Shaping a minibinder against a helix-turn-helix DNA binding domain protein

Our target is a helix-turn-helix DNA binding domain protein, or possibly one domain of it: MTVQETSRDAYDSIQPDLGAKQREVLDALKMLGPLCNADLSELLGWPINSVTPRVRELVQRGRVVEAHRGPGGATGRTVIFWSATTKG

We start from this minibinder of 89 residues: DDDDQPPFLAFIRLIQSMISDEFILQYDDLDDFLAAVRRLMRREGRRFFRRRGLSGARQRRILRRAIRFMLRVVRFRARRVKAAHRAAQ

This is the structural model for those sequences.
């Protein structure tokens, strides 16, 4: 095992469990993904400002990735649609 | 609780597999649909959790969480299924 692989595994293993809001976003993406942030806001009943940081946190943890881009939200503008990764 | 997550997700996936677009379209009233999903989940939950050796407070906690989550999911999905169906008429 390389030092980089060992360090990432240790870092991942010592991070706290997902917060409750992060878990809800991840579960929604596992069941209904791909979804954009506006879809998640509607589904969860949260303001979009509560959704966006949770998605970013999950992307940083490697639990969520961009699936595609397409029209979304109330405006129909091109937005990112997110998916849960198969790793967890 | 992480210990509850595997049976929670497995149950949610089972329930979702029982809810087809055709099942959704049988209901004109969203509240009637949501009530039907709640009844389905309580019925199937008794069998599902018994087979996994889960009972008592833990089973009730997981089922309650699962129902709350699933009603959000199927409400969202039902609105989209009905909108797509109307557009195809």
């Amino acid at each position: 095992m390389t030092v980089q692989e060992t360090s990432r595994d240790a870092y991942d293993s010592i991070q706290p469990d997902l917060g409750a809001k992060q878990r809800e976003v991840l579960d929604a993406l596992k069941m209904l993904g791909p979804l954009c942030n506006a879809d998640l806001s509607e589904l969860l009943g949260w303001p979009i400002n509560s959704v966006t940081p949770r998605v970013r946190e999950l992307v940083q943890r490697g639990r969520v990735v961009e699936a595609h881009r397409g029209p979304g939200g109330a405006t129909g503008r091109t937005v990112i649609f997110w998916s849960a990764t198969t790793k967890g | 609780d992480d210990d509850d997550q595997p049976p929670f997700l497995a149950f949610i996936r089972l329930i979702q597999s029982m809810i087809s677009d055709e099942f959704i379209l049988q209901y004109d009233d969203l509240d009637d649909f949501l009530a039907a999903v709640r009844r389905l989940m309580r019925r199937e939950g008794r069998r599902f959790f018994r087979r996994r050796g889960l009972s008592g407070a833990r089973q009730r906690r997981i089922l309650r969480r699962a129902i709350r989550f699933m009603l959000r999911v199927v409400r969202f999905r039902a609105r989209r299924v009905k909108a797509a169906h109307r557009a195809a008429q």

The site is mostly helical. The target offers a nonpolar patch made of A28, M31, L32, L43, L44 and the loop residue L35, alongside acidic E24, D27, D39 and E42 and basic R23 and K30. The binder faces it mainly with helices 1 and 4.

All the structures and binding effects here are computed predictions, not measurements. Substitutions are always in the binder, and we compare each design with the best so far, which we call the baseline.

We begin with M18K, in helix 1, where the methionine has no steady contact with the target. The prediction is no net effect on binding. The lysine finds no partner either, and we keep the starting design.

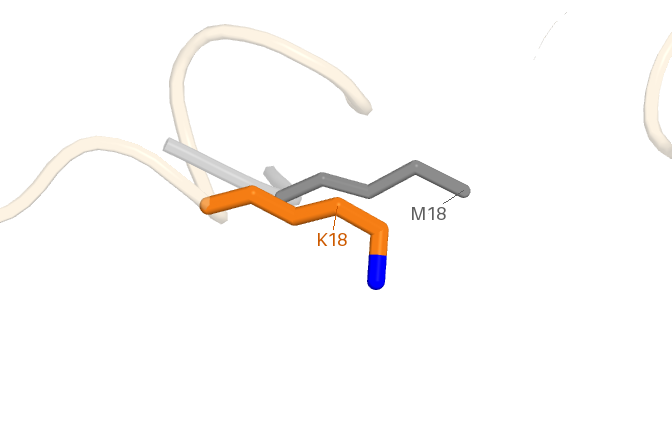
M18K is shown with the old side chain gray and the new one orange; target residues, blue in these close-ups, are too distant to appear here. Each close-up shows one of several predicted models, with close polar atoms joined by dashes; some don't hold up in repeat predictions, and the text doesn't count them.

P7D replaces a loop proline that makes no lasting contact with the target. This binder is predicted to grip better, and it becomes the baseline. The aspartate makes no lasting contact either, so the contacts do not explain the gain.

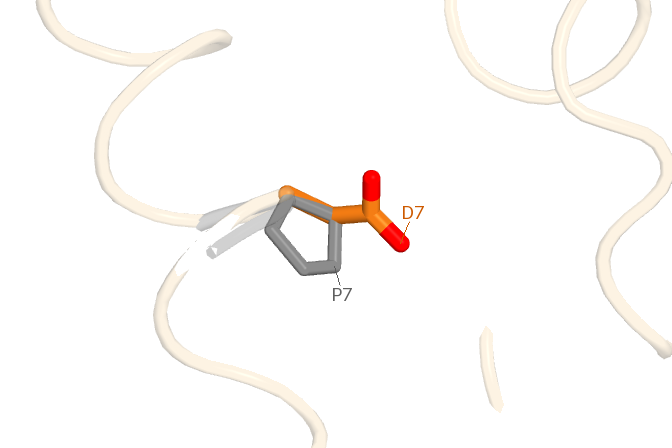
P7D is shown with no target residue near enough to draw.

A57R changes a helix 4 alanine that does not engage the target. The modelled complex is about equally stable. The arginine also stays unengaged, and we do not carry it forward.

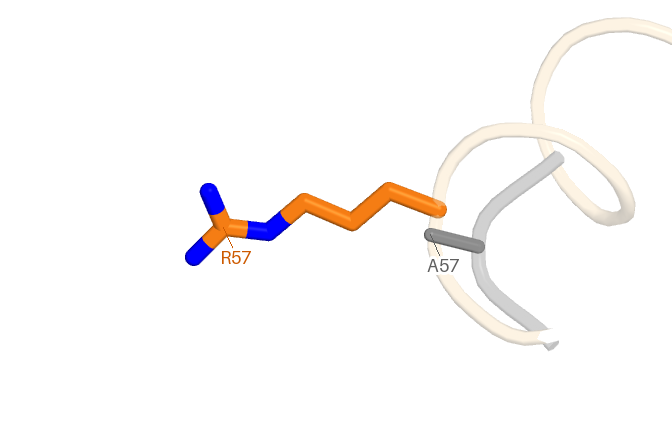
A57R appears with no target residue in range.

Now take L9I, in helix 1, where the leucine just brushes target D27 and K30. What follows is a large loss of predicted binding, so leucine stays. Isoleucine has no steady contact. The two are equally large and both nonpolar, which suggests that shape matters: isoleucine branches next to the backbone and may fit poorly here.

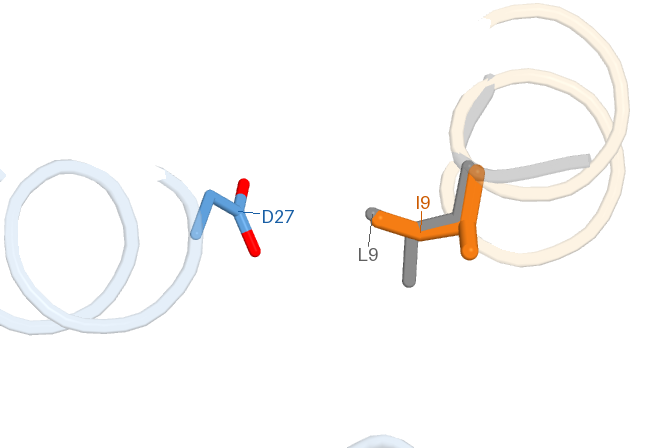
L9I is shown beside target D27, with the old binder laid onto the new pose.

R72I replaces a helix 4 arginine that forms a salt bridge with target E24. The expected grip is far worse, and we drop the substitution. The binder can no longer be placed reliably on the target. A likely reason is that a short, uncharged side chain cannot pair with the glutamate.

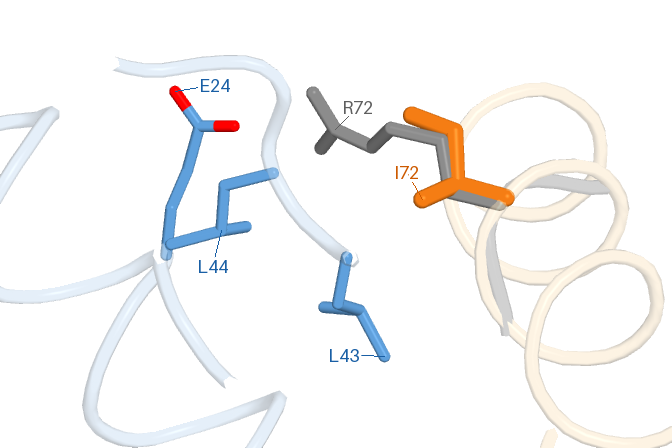
R72I is laid onto the baseline pose, near target E24, L43 and L44.

Next comes Q5D/F69Y/R79F. The binder's loop residue Q5 rests against target R23 and hydrogen-bonds to target D27. In helix 4, F69 lies against target D27, A28 and M31, while R79 grazes target E42. The complex is predicted to be far less stable, and the baseline stands. No dependable pose emerges. The aspartate might repel target D27, or the tyrosine hydroxyl might be hard to bury, but we cannot separate the substitutions.

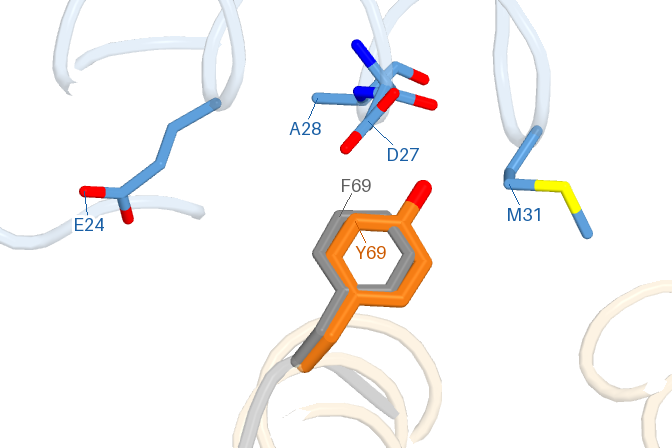
F69Y is laid onto the baseline pose, among target E24, D27, A28 and M31.

R65E reverses a charge in helix 4, where the arginine bridges to target D27 but also sits near the like charge of target R23. Predicted binding is severely impaired, so we keep arginine. The glutamate holds no steady contact, and binder Q16 loses its hydrogen bond to the backbone of target M31. Repulsion from target D27 may outweigh any attraction to target R23.

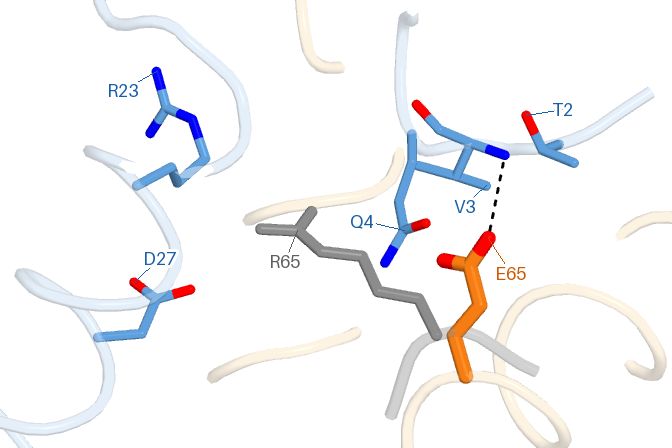
R65E is shown with target T2, V3, Q4, R23 and D27.

In R13I/R72F/R80F, three arginines become nonpolar. R13, in helix 1, leans on target M31. In helix 4, R72 pairs with target E24, and R80 with target D39 and E42. This binder is expected to grip far worse, and we set it aside. Its placement becomes uncertain. Lost salt bridges are a plausible cause, consistent with R72I, though no single substitution can be blamed.

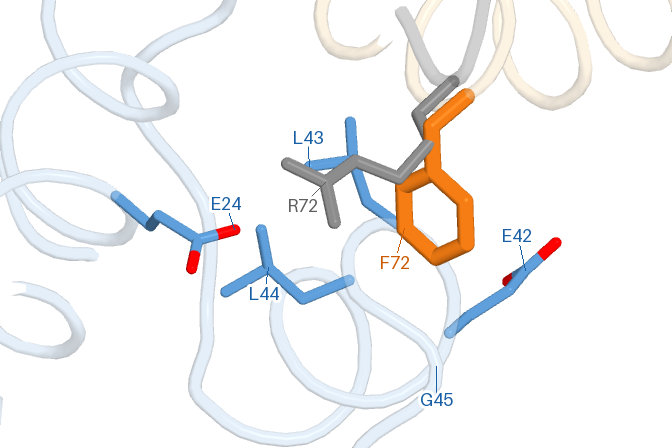
R72F is laid onto the baseline pose, with target E24, E42, L43, L44 and G45.

F8H alters a loop phenylalanine that lightly touches target D27. The computed complex is much less stable, and phenylalanine stays. Histidine makes no steady contact. Binder D2 gains salt bridges to target K30 and R63, but binder Q5 and R65 lose their polar links to target D27, and binder Q16 loses its hydrogen bond to target M31. Perhaps the nonpolar ring helps position this part of the binder.

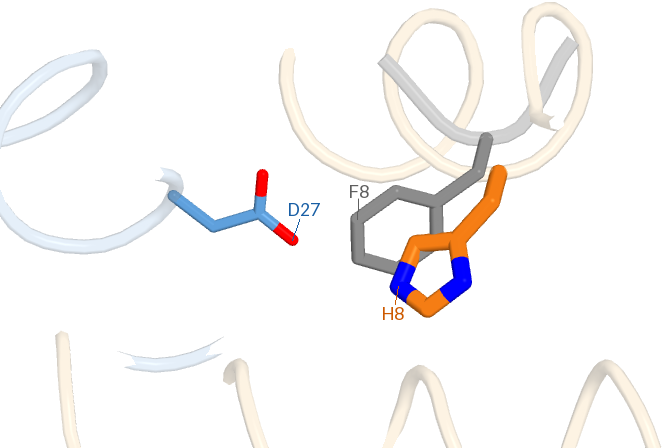
F8H is shown next to target D27.

Now consider I12P/M41L/V73I. I12, in helix 1, rests on target M31; M41, in helix 3, has no steady target contact; and V73, in helix 4, rests on target L32. Predicted binding is enhanced, and all three enter the baseline.

The pose shifts. Proline still meets target M31, the new leucine stays out of contact, and the isoleucine reaches target M31, L32 and L43. Binder L9 settles against target D27 and binder M70 against target M31, while binder Q5 and R65 give up their polar links to target D27. Broader nonpolar packing may more than repay that loss, but the credit belongs to the set.

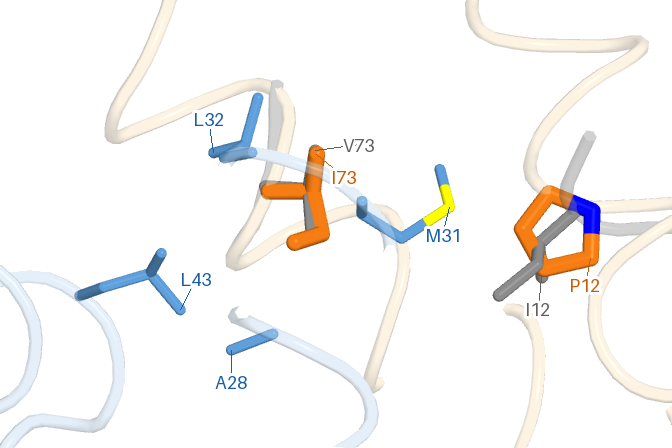
V73I and I12P are shown with target A28, M31, L32 and L43.

L9D replaces the helix 1 leucine, which now lies against target D27, K30 and M31. The predicted grip is far weaker, so we retain leucine. The pose moves, and the aspartate has no steady contact. It probably gives up nonpolar packing while bringing a negative charge toward target D27.

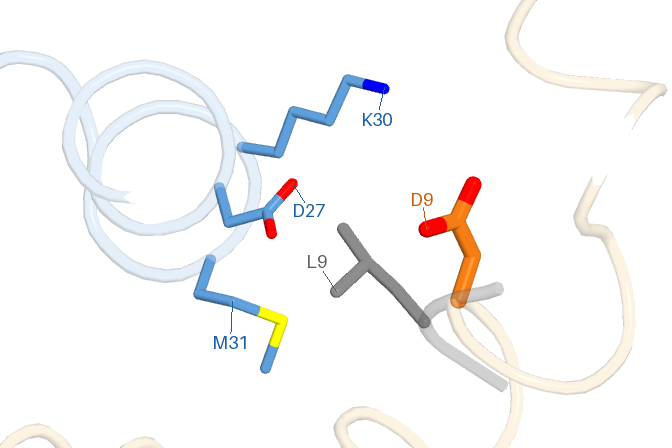
L9D is shown with target D27, K30 and M31.

Our next design is Q16N/G45A/F69L. Q16, in helix 1, touches target M31; G45, in helix 3, has no steady target partner; and F69, in helix 4, covers target D27 and M31. The modelled complex is about as stable as before, and the baseline is unchanged.

In a shifted pose, asparagine still touches target M31, while leucine keeps only target D27. Binder R65 regains its salt bridge to target D27 and binder R72 meets target L44, but binder I73 leaves target L43. These gains and losses may roughly cancel.

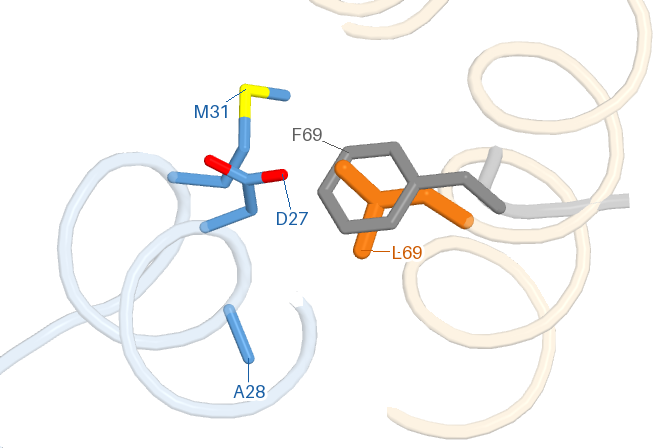
F69L is shown with target D27, A28 and M31.

F69I changes only that phenylalanine over target D27 and M31. The result is a large impairment of predicted binding, and we keep the ring. No reliable bound arrangement is found. Since leucine is tolerated here, at least alongside other substitutions, the trouble may lie in branching next to the helix backbone more than in losing aromatic character.

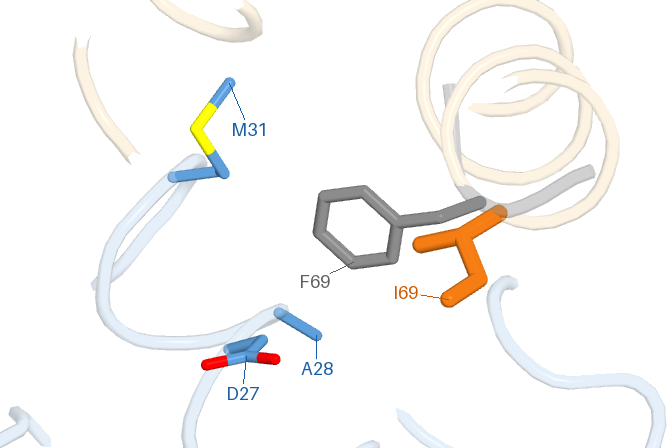
F69I is laid onto the baseline pose, beside target D27, A28 and M31.

F33L sits in helix 3, where the phenylalanine has no steady contact with the target. This binder is predicted to hold on better, and it becomes the baseline. The pose shifts, although leucine does not engage the target either. An effect through the binder's own packing is possible, but the contacts offer no explanation.

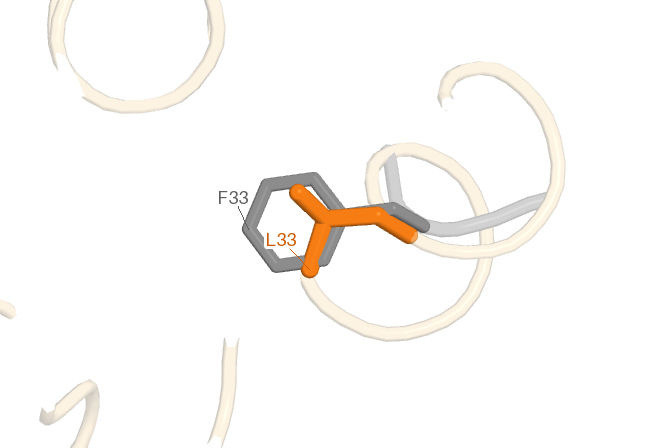
F33L is shown with no target residue close enough to include.

L9F puts a ring in place of the helix 1 leucine that meets target D27, K30 and M31. The computed complex is far less stable, and leucine remains. Phenylalanine touches target D27 and K30 but misses M31. Binder R13 picks up target M31, while binder M70 loses it and binder F69 loses target A28. Taken with L9I and L9D, this suggests a position that needs leucine's shape as well as its nonpolar character.

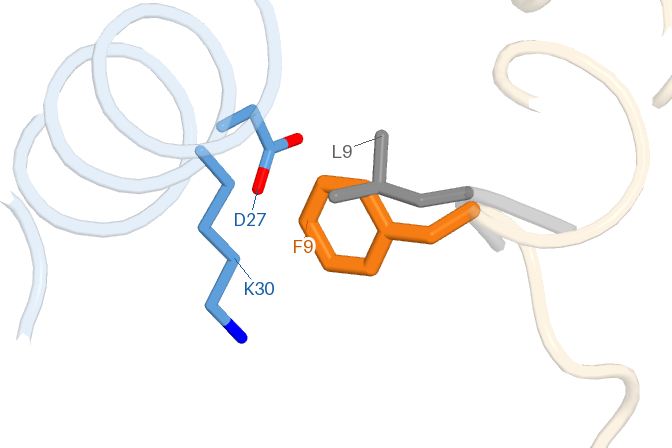
L9F is shown near target D27 and K30, with the old binder laid onto the new pose.

F76W enlarges a helix 4 ring that nestles among target L32, L35, D39, E42 and L43. Predicted binding is impaired, so we stay with phenylalanine. Tryptophan touches the same residues, but binder I73 loses target L43. The extra bulk may keep its neighbour from seating fully.

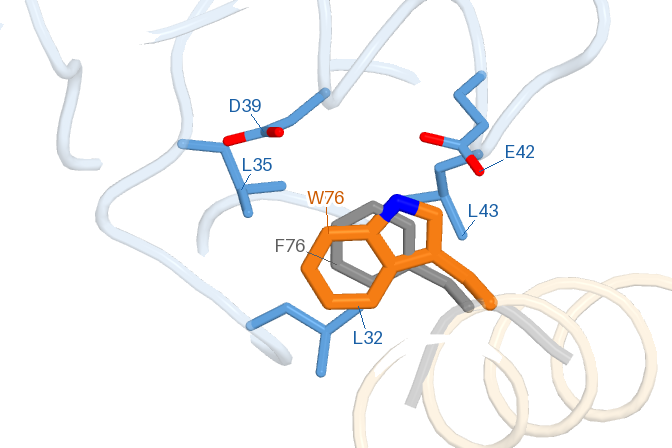
F76W is shown among target L32, L35, D39, E42 and L43.

F76E swaps that same ring, among the same target leucines and acids, for a glutamate. The expected grip is far worse, and the baseline holds. The binder has no trustworthy placement. Glutamate would probably cover the leucines poorly and repel target D39 and E42.

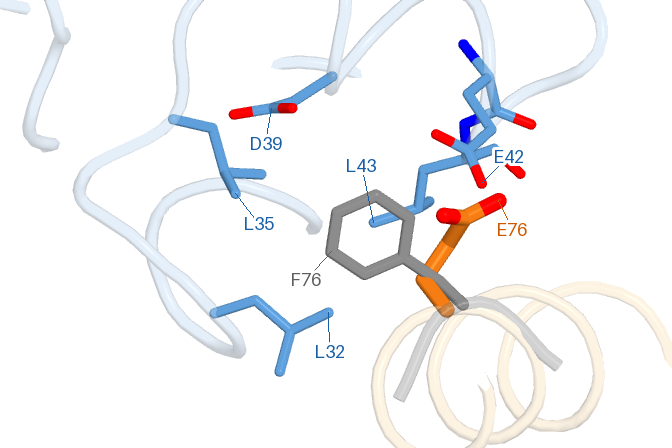
F76E is laid onto the baseline pose, with target L32, L35, D39, E42 and L43.

The best design overall therefore carries P7D/I12P/F33L/M41L/V73I. It is predicted to bind far better than the start, and its interface is modelled with confidence. Here is its sequence: DDDDQPDFLAFPRLIQSMISDEFILQYDDLDDLLAAVRRLLRREGRRFFRRRGLSGARQRRILRRAIRFMLRIVRFRARRVKAAHRAAQ

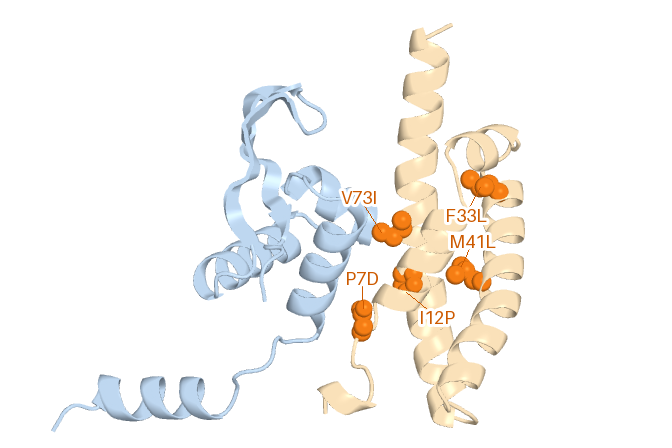
The whole final complex is shown with the target pale blue, the binder pale orange and the side chains that differ from the start as orange spheres.

So what does this target want? The predictions favor closely fitted nonpolar side chains over target M31, L32 and L43. Binder L9, P12, F69, M70 and I73 gather around target M31, and binder Q16 hydrogen-bonds to its backbone. Binder I73 and F76 cover target L32 and L43, with binder R77 also resting on target L32. Among the residues tried, leucine does best at binder position 9 and phenylalanine at 76, while 69 takes phenylalanine or possibly leucine.

Around that patch, the predictions favor long, positive side chains facing the target's acids: binder R72 with target E24, binder R79 with target E42, and binder R80 with target D39. They also favor keeping binder F8 and R65, though both are tested only before the pose shifts, and adopting P7D and F33L, which help without steady contact.

The changes to avoid, by these predictions, are an acid at binder position 9, 65 or 76, isoleucine at 9 or 69, extra bulk at 9 or 76, and a nonpolar replacement for the arginine at 72.